Researcher: The target is MntR, a transcriptional regulator from Spirochaetaceae, possibly just one domain of it. The binder is a nanobody, numbered sequentially rather than by an antibody scheme.

Target: MTEYSESLEMYLETILDLSVDGDEVYSVDVAKKLKVSKPSVNRALGILKNDGMINHEHYGSISLTKQGLALAEDVRLRHDSIKAFLICSLNLDPALAEKDACRMEHILSPGTLEAIKDFVKSHTKEPT

Starting nanobody: QVQLQESGGGLVQAGGSLRLSCVASGRISIAAQTVWFRQAPGKERKFVAAINFLGTTYAESVKGRFTISRDNAKNTVHLQMNSLKPEDTAVYYCHSYDLRRFEEYWGKGTQVTVSS

Predicted starting complex, target first:
């Protein structure tokens, strides 16, 4: 498995979120969303491009490659699974669960994430 | 595809009671969480109470006064509101979250007004 830093995963997830409905994504949009400097964004985008995760031409829009999309969607699934776990196991306010899932989705080990998914499945059933 | 409709709001004097209902059209997943939120004019929407298959939780401001319950036969969640205070005045919204499908649904809200 490719292990990315927390911040690189945040960049991929942000690009996915900004590209909803086919919207074009530019580095300024990423900088605004993440509230980071343009030099920091440019460094992260350079790494992601060199790793084959994004397409980004100088001054051009940003798009996810197939590999980049797969990783961004995996980060999103981690978010959704953690949120469901917090709601299922603790019956939390959904806004609190959302906030904490965002914080947790980048740092949990794969084994913990699998256990979380298994917990939700074992304590939920299809509607009758 | 789930649609939620709240009812039971109205005007009541402080110390009085109201019972809100949230009726779902379509199937509510047994894995679903159902939540009551409320929103006072000019303020953010706030959590009131939640029910899922494991139990109930309440905001601290309503503990001991409000009770959330579910009637699965009628596909309905209720909020029994006792000892009402003017600060309970708000639009009350029903919300449902499907834990397996990661889908959320909102009702249109019902007004509760508590006069002093």
């Amino acid at each position: 498995m490719t292990e990315y830093s927390e911040s690189l995963e945040m960049y991929l997830e942000t690009i996915l979120d900004l590209s909803v409905d086919g919207d074009e994504v530019y580095s300024v949009d990423v900088a605004k969303k993440l509230k980071v400097s343009k030099p920091s964004v440019n460094r992260a985008l350079g790494i992601l491009k060199n790793d084959g995760m994004i397409n980004h031409e100088h001054y051009g829009s940003i798009s996810l490659t197939k590999q980049g999309l797969a990783l961004a969607e995996d980060v999103r699934l981690r978010h959704d699974s953690i949120k469901a776990f917090l709601i299922c196991s603790l019956n939390l306010d959904p806004a609190l669960a959302e906030k904490d899932a965002c914080r947790m989705e980048h740092i949990l080990s794969p084994g913990t994430l699998e256990a979380i998914k298994d917990f939700v499945k074992s304590h939920t059933k299809e509607p009758t | 595809q789930v649609q939620l409709q709240e009812s039971g709001g109205g005007l009541v004097q402080a110390g009085g009671s109201l019972r809100l209902s949230c009726v779902a059209s379509g199937r509510i997943s047994i894995a679903a969480q159902t939540v009551w939120f409320r929103q006072a004019p000019g303020k953010e929407r706030k959590f009131v109470a939640a029910i899922n298959f494991l139990g109930t939780t309440y905001a601290e401001s309503v503990k001991g006064r409000f009770t959330i319950s579910r009637d699965n036969a009628k596909n309905t969640v209720h909020l029994q509101m006792n000892s009402l205070k003017p600060e309970d005045t708000a639009v009350y919204y029903c919300h449902s979250y499907d834990l397996r499908r990661f889908e959320e649904y909102w009702g249109k809200g019902t007004q509760v007004t508590v006069s002093s």

Where is the site?

Modeller: It spans the target's helix from L77 to L90, the N91 to D93 loop, P94, and the final helix and tail from V120 to P127. All structures and binding outcomes here are computed, not measured. Each variant is compared with the reference, the best design so far.

Researcher: What do I30Y, A50N and Y97E do to the nanobody?

Modeller: Together they underperform badly in silico, with no reliable pose. In the reference, I30 grazes the target's tail, A50's backbone hydrogen-bonds to target N91, and Y97 rests on target K83 and I87. Replacing that ring with a charge could be costly, but the changes can't be separated.

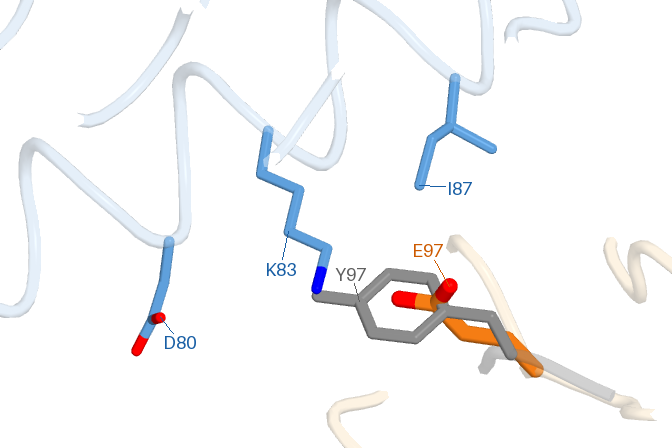
Y97E overlaid on the reference pose near target D80, K83 and I87, with the old side chain gray, the new orange and target residues blue. Dashes in these pictures mark polar contacts in a single prediction; the text counts only contacts that most of the models share.

Researcher: And A50D with F102Y?

Modeller: That pair is expected to hurt greatly, and the model can't place the binder with confidence. A50D puts a charge at a position bonded to target N91. F102Y adds a hydroxyl to the CDR3 ring lying against target L77, D80, S81 and A84. Either could be responsible.

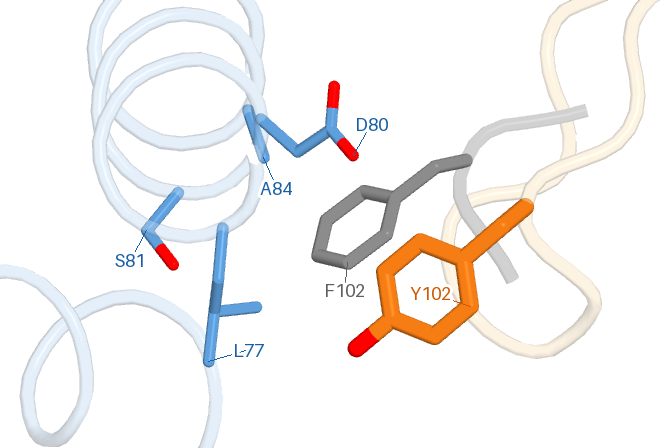
F102Y overlaid on the reference pose near target L77, D80, S81 and A84.

Researcher: How about I51M, T56L and Y97F?

Modeller: They come out about even in silico. Binder positions 51 and 56 lose only faint contact with target N91. F97 keeps target I87 and trades K83 for A84 and C88, while the pose shifts and binder Q33 loses its hydrogen bonds. Tyrosine's hydroxyl appears dispensable in this combination.

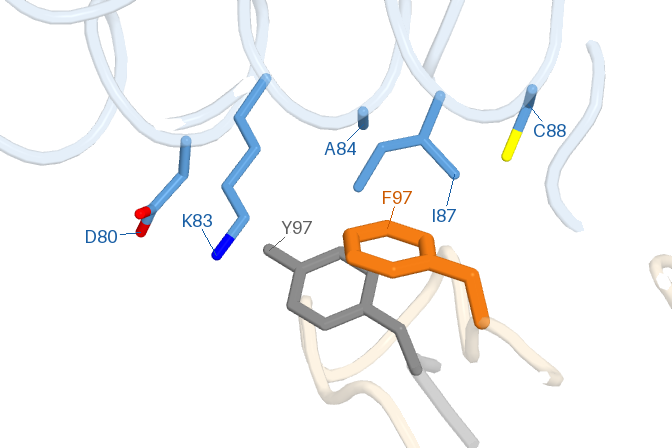
Y97F beside target D80, K83, A84, I87 and C88.

Researcher: What about F53Y, L54G and G55A in CDR2?

Modeller: This variant is expected to be a weaker binder. F53 lay on target C88 and H123; tyrosine leaves C88 but hydrogen-bonds to H123's backbone. Position 54 loses target S89, and position 55 its backbone bond to N91. The pose shifts, and binder Q33 lets go of I87, N91 and L92. These losses probably outweigh the gains, which include a salt bridge from binder R45 to target D93.

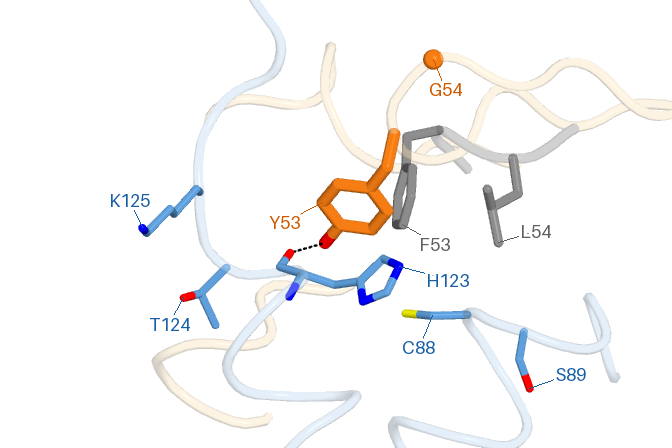
F53Y and L54G beside target C88, S89, H123, T124 and K125.

Researcher: How do I30T, F53T and R100V fare?

Modeller: They are expected to make little difference. T30 settles against target E126, while T53 gives up the ring's contacts. V100 still touches target T124 but lacks arginine's hydrogen bonds to it. Neither the ring nor those bonds seem essential.

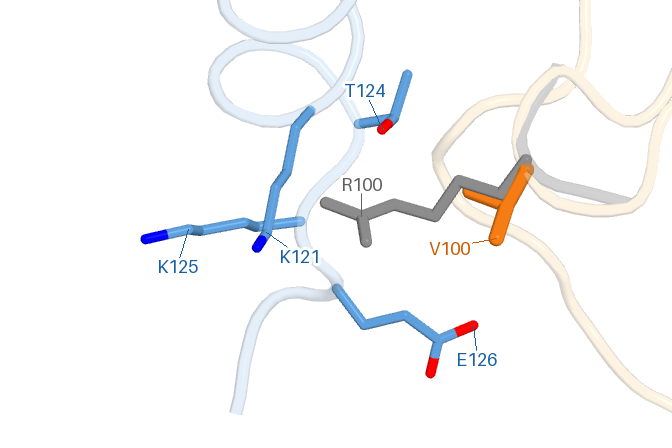
R100V beside target K121, T124, K125 and E126.

Researcher: And F53N with G55M?

Modeller: This pair outperforms in silico and becomes the reference. N53 has no lasting target contact, unlike the phenylalanine. M55 keeps glycine's backbone bond to target N91 and adds a flexible side chain against that residue. Binder N52 gains a backbone bond to N91 too, though L99 loses target I87 and T124. A closer fit around N91 may explain the gain, but neither change is isolated.

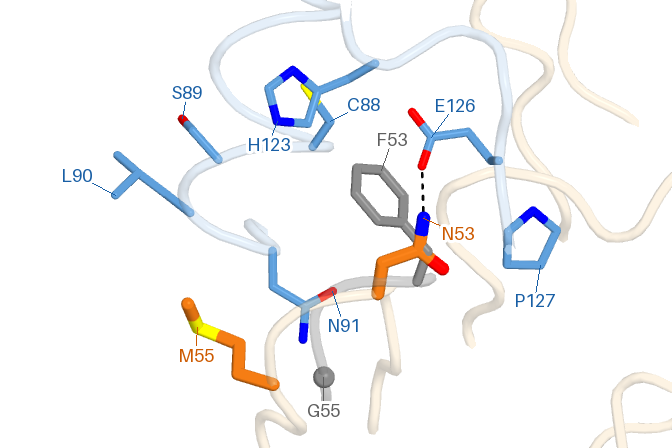
G55M and F53N beside target C88 to N91, H123, E126 and P127.

Researcher: What happens with T57V, Y97H and L99I?

Modeller: A much weaker binder is expected, and no dependable pose emerges. Valine lacks the hydroxyl with which T57 can hydrogen-bond to target N91. Histidine offers a smaller, more polar ring to target K83, A84 and I87, and isoleucine moves the branch of a side chain resting on A84 and C88. Any of these might matter.

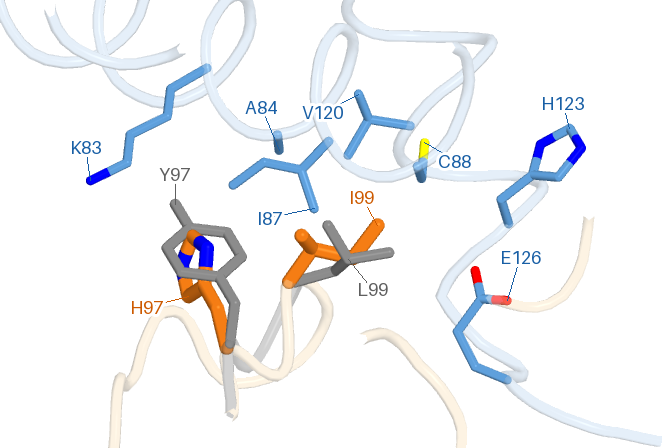
L99I and Y97H overlaid on the reference pose near target K83, A84, I87, C88, V120, H123 and E126.

Researcher: What of I30N and L54R?

Modeller: They leave predicted binding about where it is. N30 reaches target P127, where isoleucine had no lasting contact. R54, like leucine, only brushes target C88 and S89, and now H123, so its charge finds no partner.

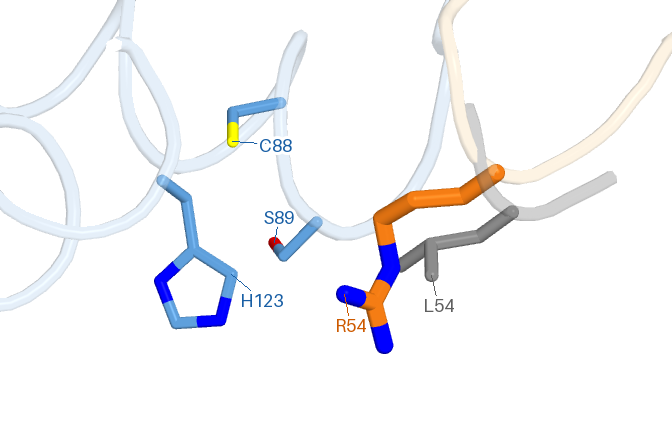
L54R beside target C88, S89 and H123.

Researcher: How does N52D with F102L do?

Modeller: It underperforms severely in silico, without a trustworthy pose. N52 hydrogen-bonds to the backbone of target I87 and C88. Its amide can donate to carbonyl oxygens, whereas aspartate's carboxylate cannot. F102L also removes the ring from target L77, D80 and A84, so the cause is uncertain.

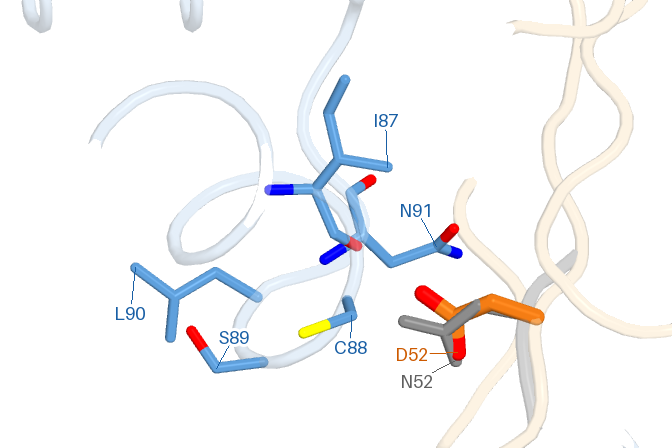
N52D overlaid on the reference pose near target I87 to N91.

Researcher: And Q33F, T56S and F102R?

Modeller: These are expected to hurt substantially, and the binder's placement becomes uncertain. Q33 hydrogen-bonds to target N91 and the L92 backbone, which a phenyl ring cannot do. R102 brings a charge to the patch around target L77 and A84. T56 only skims N91, making it the least likely cause.

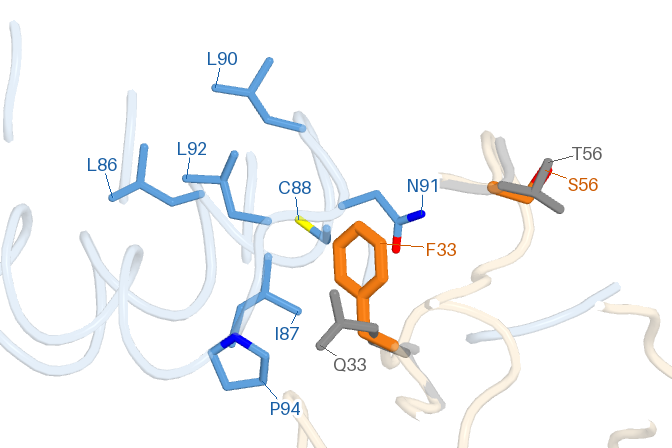
Q33F and T56S overlaid on the reference pose near target L86, I87, C88, L90, N91, L92 and P94.

Researcher: What do I30N, A32T and T34N do in CDR1?

Modeller: They are expected to help, and this variant is carried forward as the reference. Where I30 had no stable partner, N30 lies against target T124 and E126, hydrogen-bonding to K125's backbone and, through its own backbone, to E126. Binder S29 also bonds to E126. Positions 32 and 34 make no steady target contact before or after. Since I30N gave no gain alongside L54R, they may help by shaping the loop.

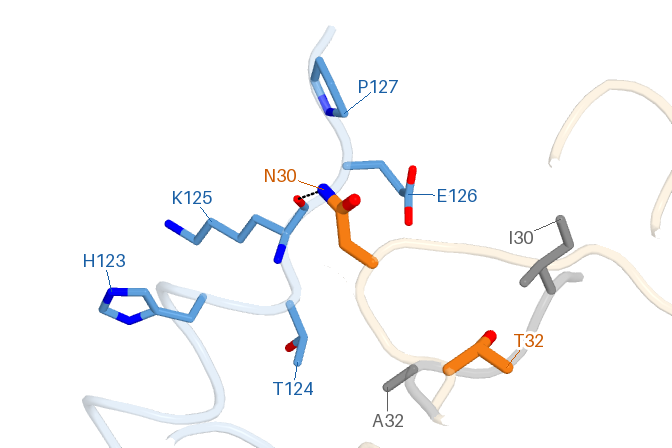
I30N and A32T beside target H123 to P127, with the previous binder overlaid on the new pose.

Researcher: How about N30D and N52Y?

Modeller: The pair underperforms in silico. D30 loses asparagine's hydrogen bonds and only grazes the tail, perhaps repelled by target E126. Y52 keeps the backbone bond to target N91 and reaches H123's backbone, but gives up the bonds to I87 and C88. Both sites plausibly suit a neutral amide better.

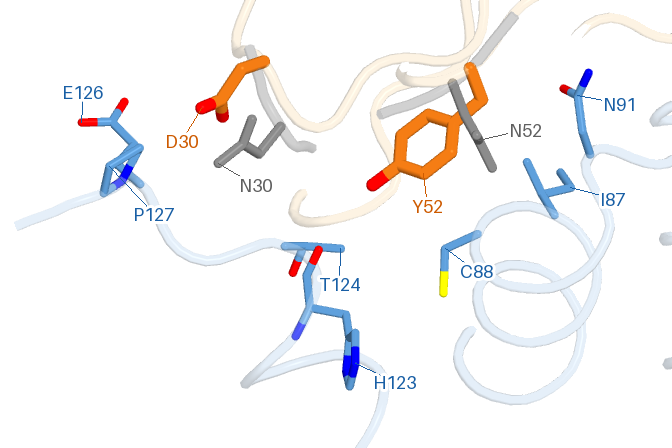
N52Y and N30D beside target I87, C88, N91, H123, T124, E126 and P127.

Researcher: And R27P, L99V and F102Y?

Modeller: In silico, this variant roughly matches the reference. Proline drops R27's salt bridge to target E126. V99 keeps target A84, I87 and C88, swapping T124 for V120, and Y102 keeps D80 and A84 but leaves L77. Tolerance of F102Y here points toward A50D in the earlier pairing, although the background differs.

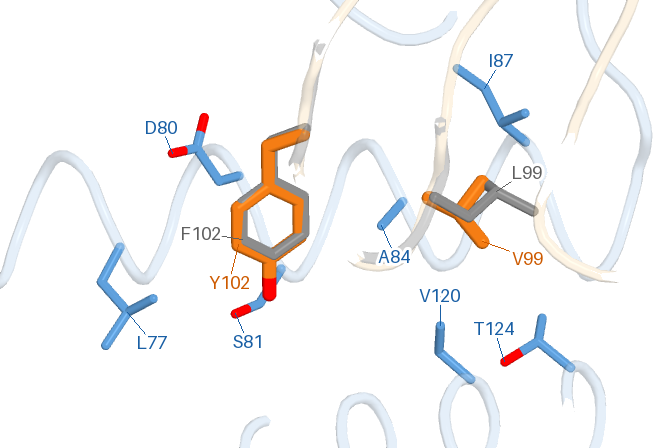
L99V and F102Y beside target L77, D80, S81, A84, I87, V120 and T124.

Researcher: What about N30Q with M55F?

Modeller: Expect a weaker binder. Q30 loses asparagine's hydrogen bonds to the tail and rests only on target P127, suggesting that the amide's reach matters. F55 retains methionine's contacts with target N91 but loses L90. Either change could contribute.

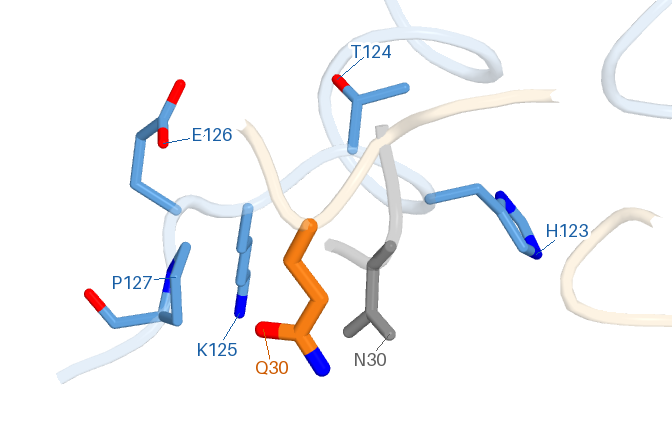
N30Q beside target H123 to P127.

Researcher: How do Y97E and L99V fare together?

Modeller: They underperform by a wide margin in silico. The pose shifts, and V99 leaves the nonpolar patch at target A84, I87 and C88. E97 forms a salt bridge with target K83, but loses I87 and sits near the like-charged target E98. L99V was tolerated in another combination, and both variants with Y97E fare badly, so glutamate is the likelier cause.

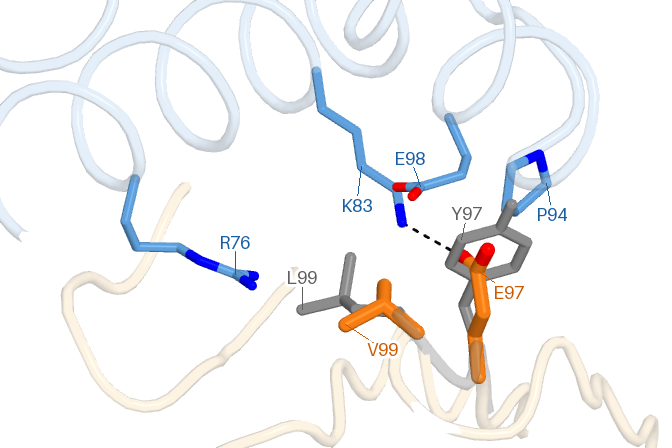
L99V and Y97E beside target R76, K83, P94 and E98, with the previous binder overlaid on the new pose.

Researcher: And V35L with N52D?

Modeller: These are expected to hurt sharply. L35 touches target P94 as valine did, though binder H95 loses that contact. D52 still lies against target N91 but loses its hydrogen bonds to I87, C88 and N91. Both variants with N52D fare badly, supporting the inference that this position needs a donor.

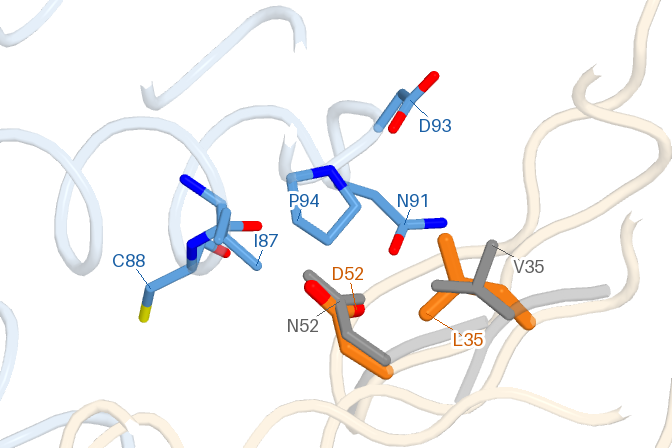
N52D and V35L beside target I87, C88, N91, D93 and P94.

Researcher: Which design is best overall?

Modeller: The one carrying F53N, G55M, I30N, A32T and T34N. It far outperforms the start in silico, with a moderately confident predicted interface.

Final nanobody: QVQLQESGGGLVQAGGSLRLSCVASGRISNATQNVWFRQAPGKERKFVAAINNLMTTYAESVKGRFTISRDNAKNTVHLQMNSLKPEDTAVYYCHSYDLRRFEEYWGKGTQVTVSS

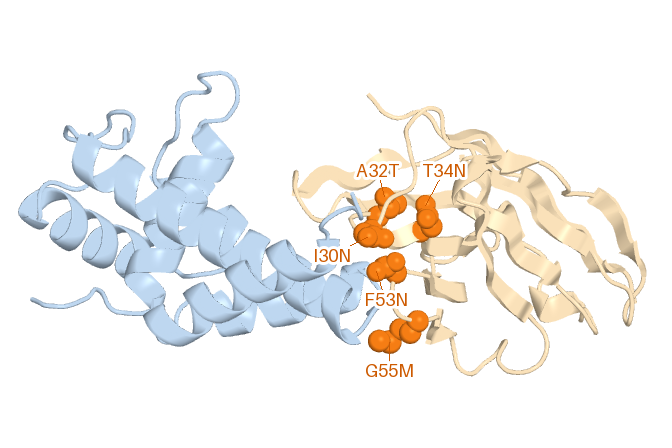
The final complex, with the target pale blue, the binder pale orange and side chains differing from the start as orange spheres.

Researcher: What does this target want from a binder?

Modeller: The predictions favor neutral hydrogen-bonding groups around target N91 and the neighboring backbone: binder Q33, N52 and T57, with A50 and M55 bonding through their backbones and methionine also covering L90. Along the target's helix from L77 to C88, they favor aromatic rings at binder 97 and 102 and leucine or valine at 99. Binder V35, F37 and H95 cover target P94. For the tail, they favor the short amide of N30, alongside T32 and N34. Binder 27, 53, 54 and 100 appear more forgiving.

They disfavor acidic residues at binder 52 and 97, and possibly at 30 and 50, even when a salt bridge forms. Because every variant combines changes, these preferences remain inferences.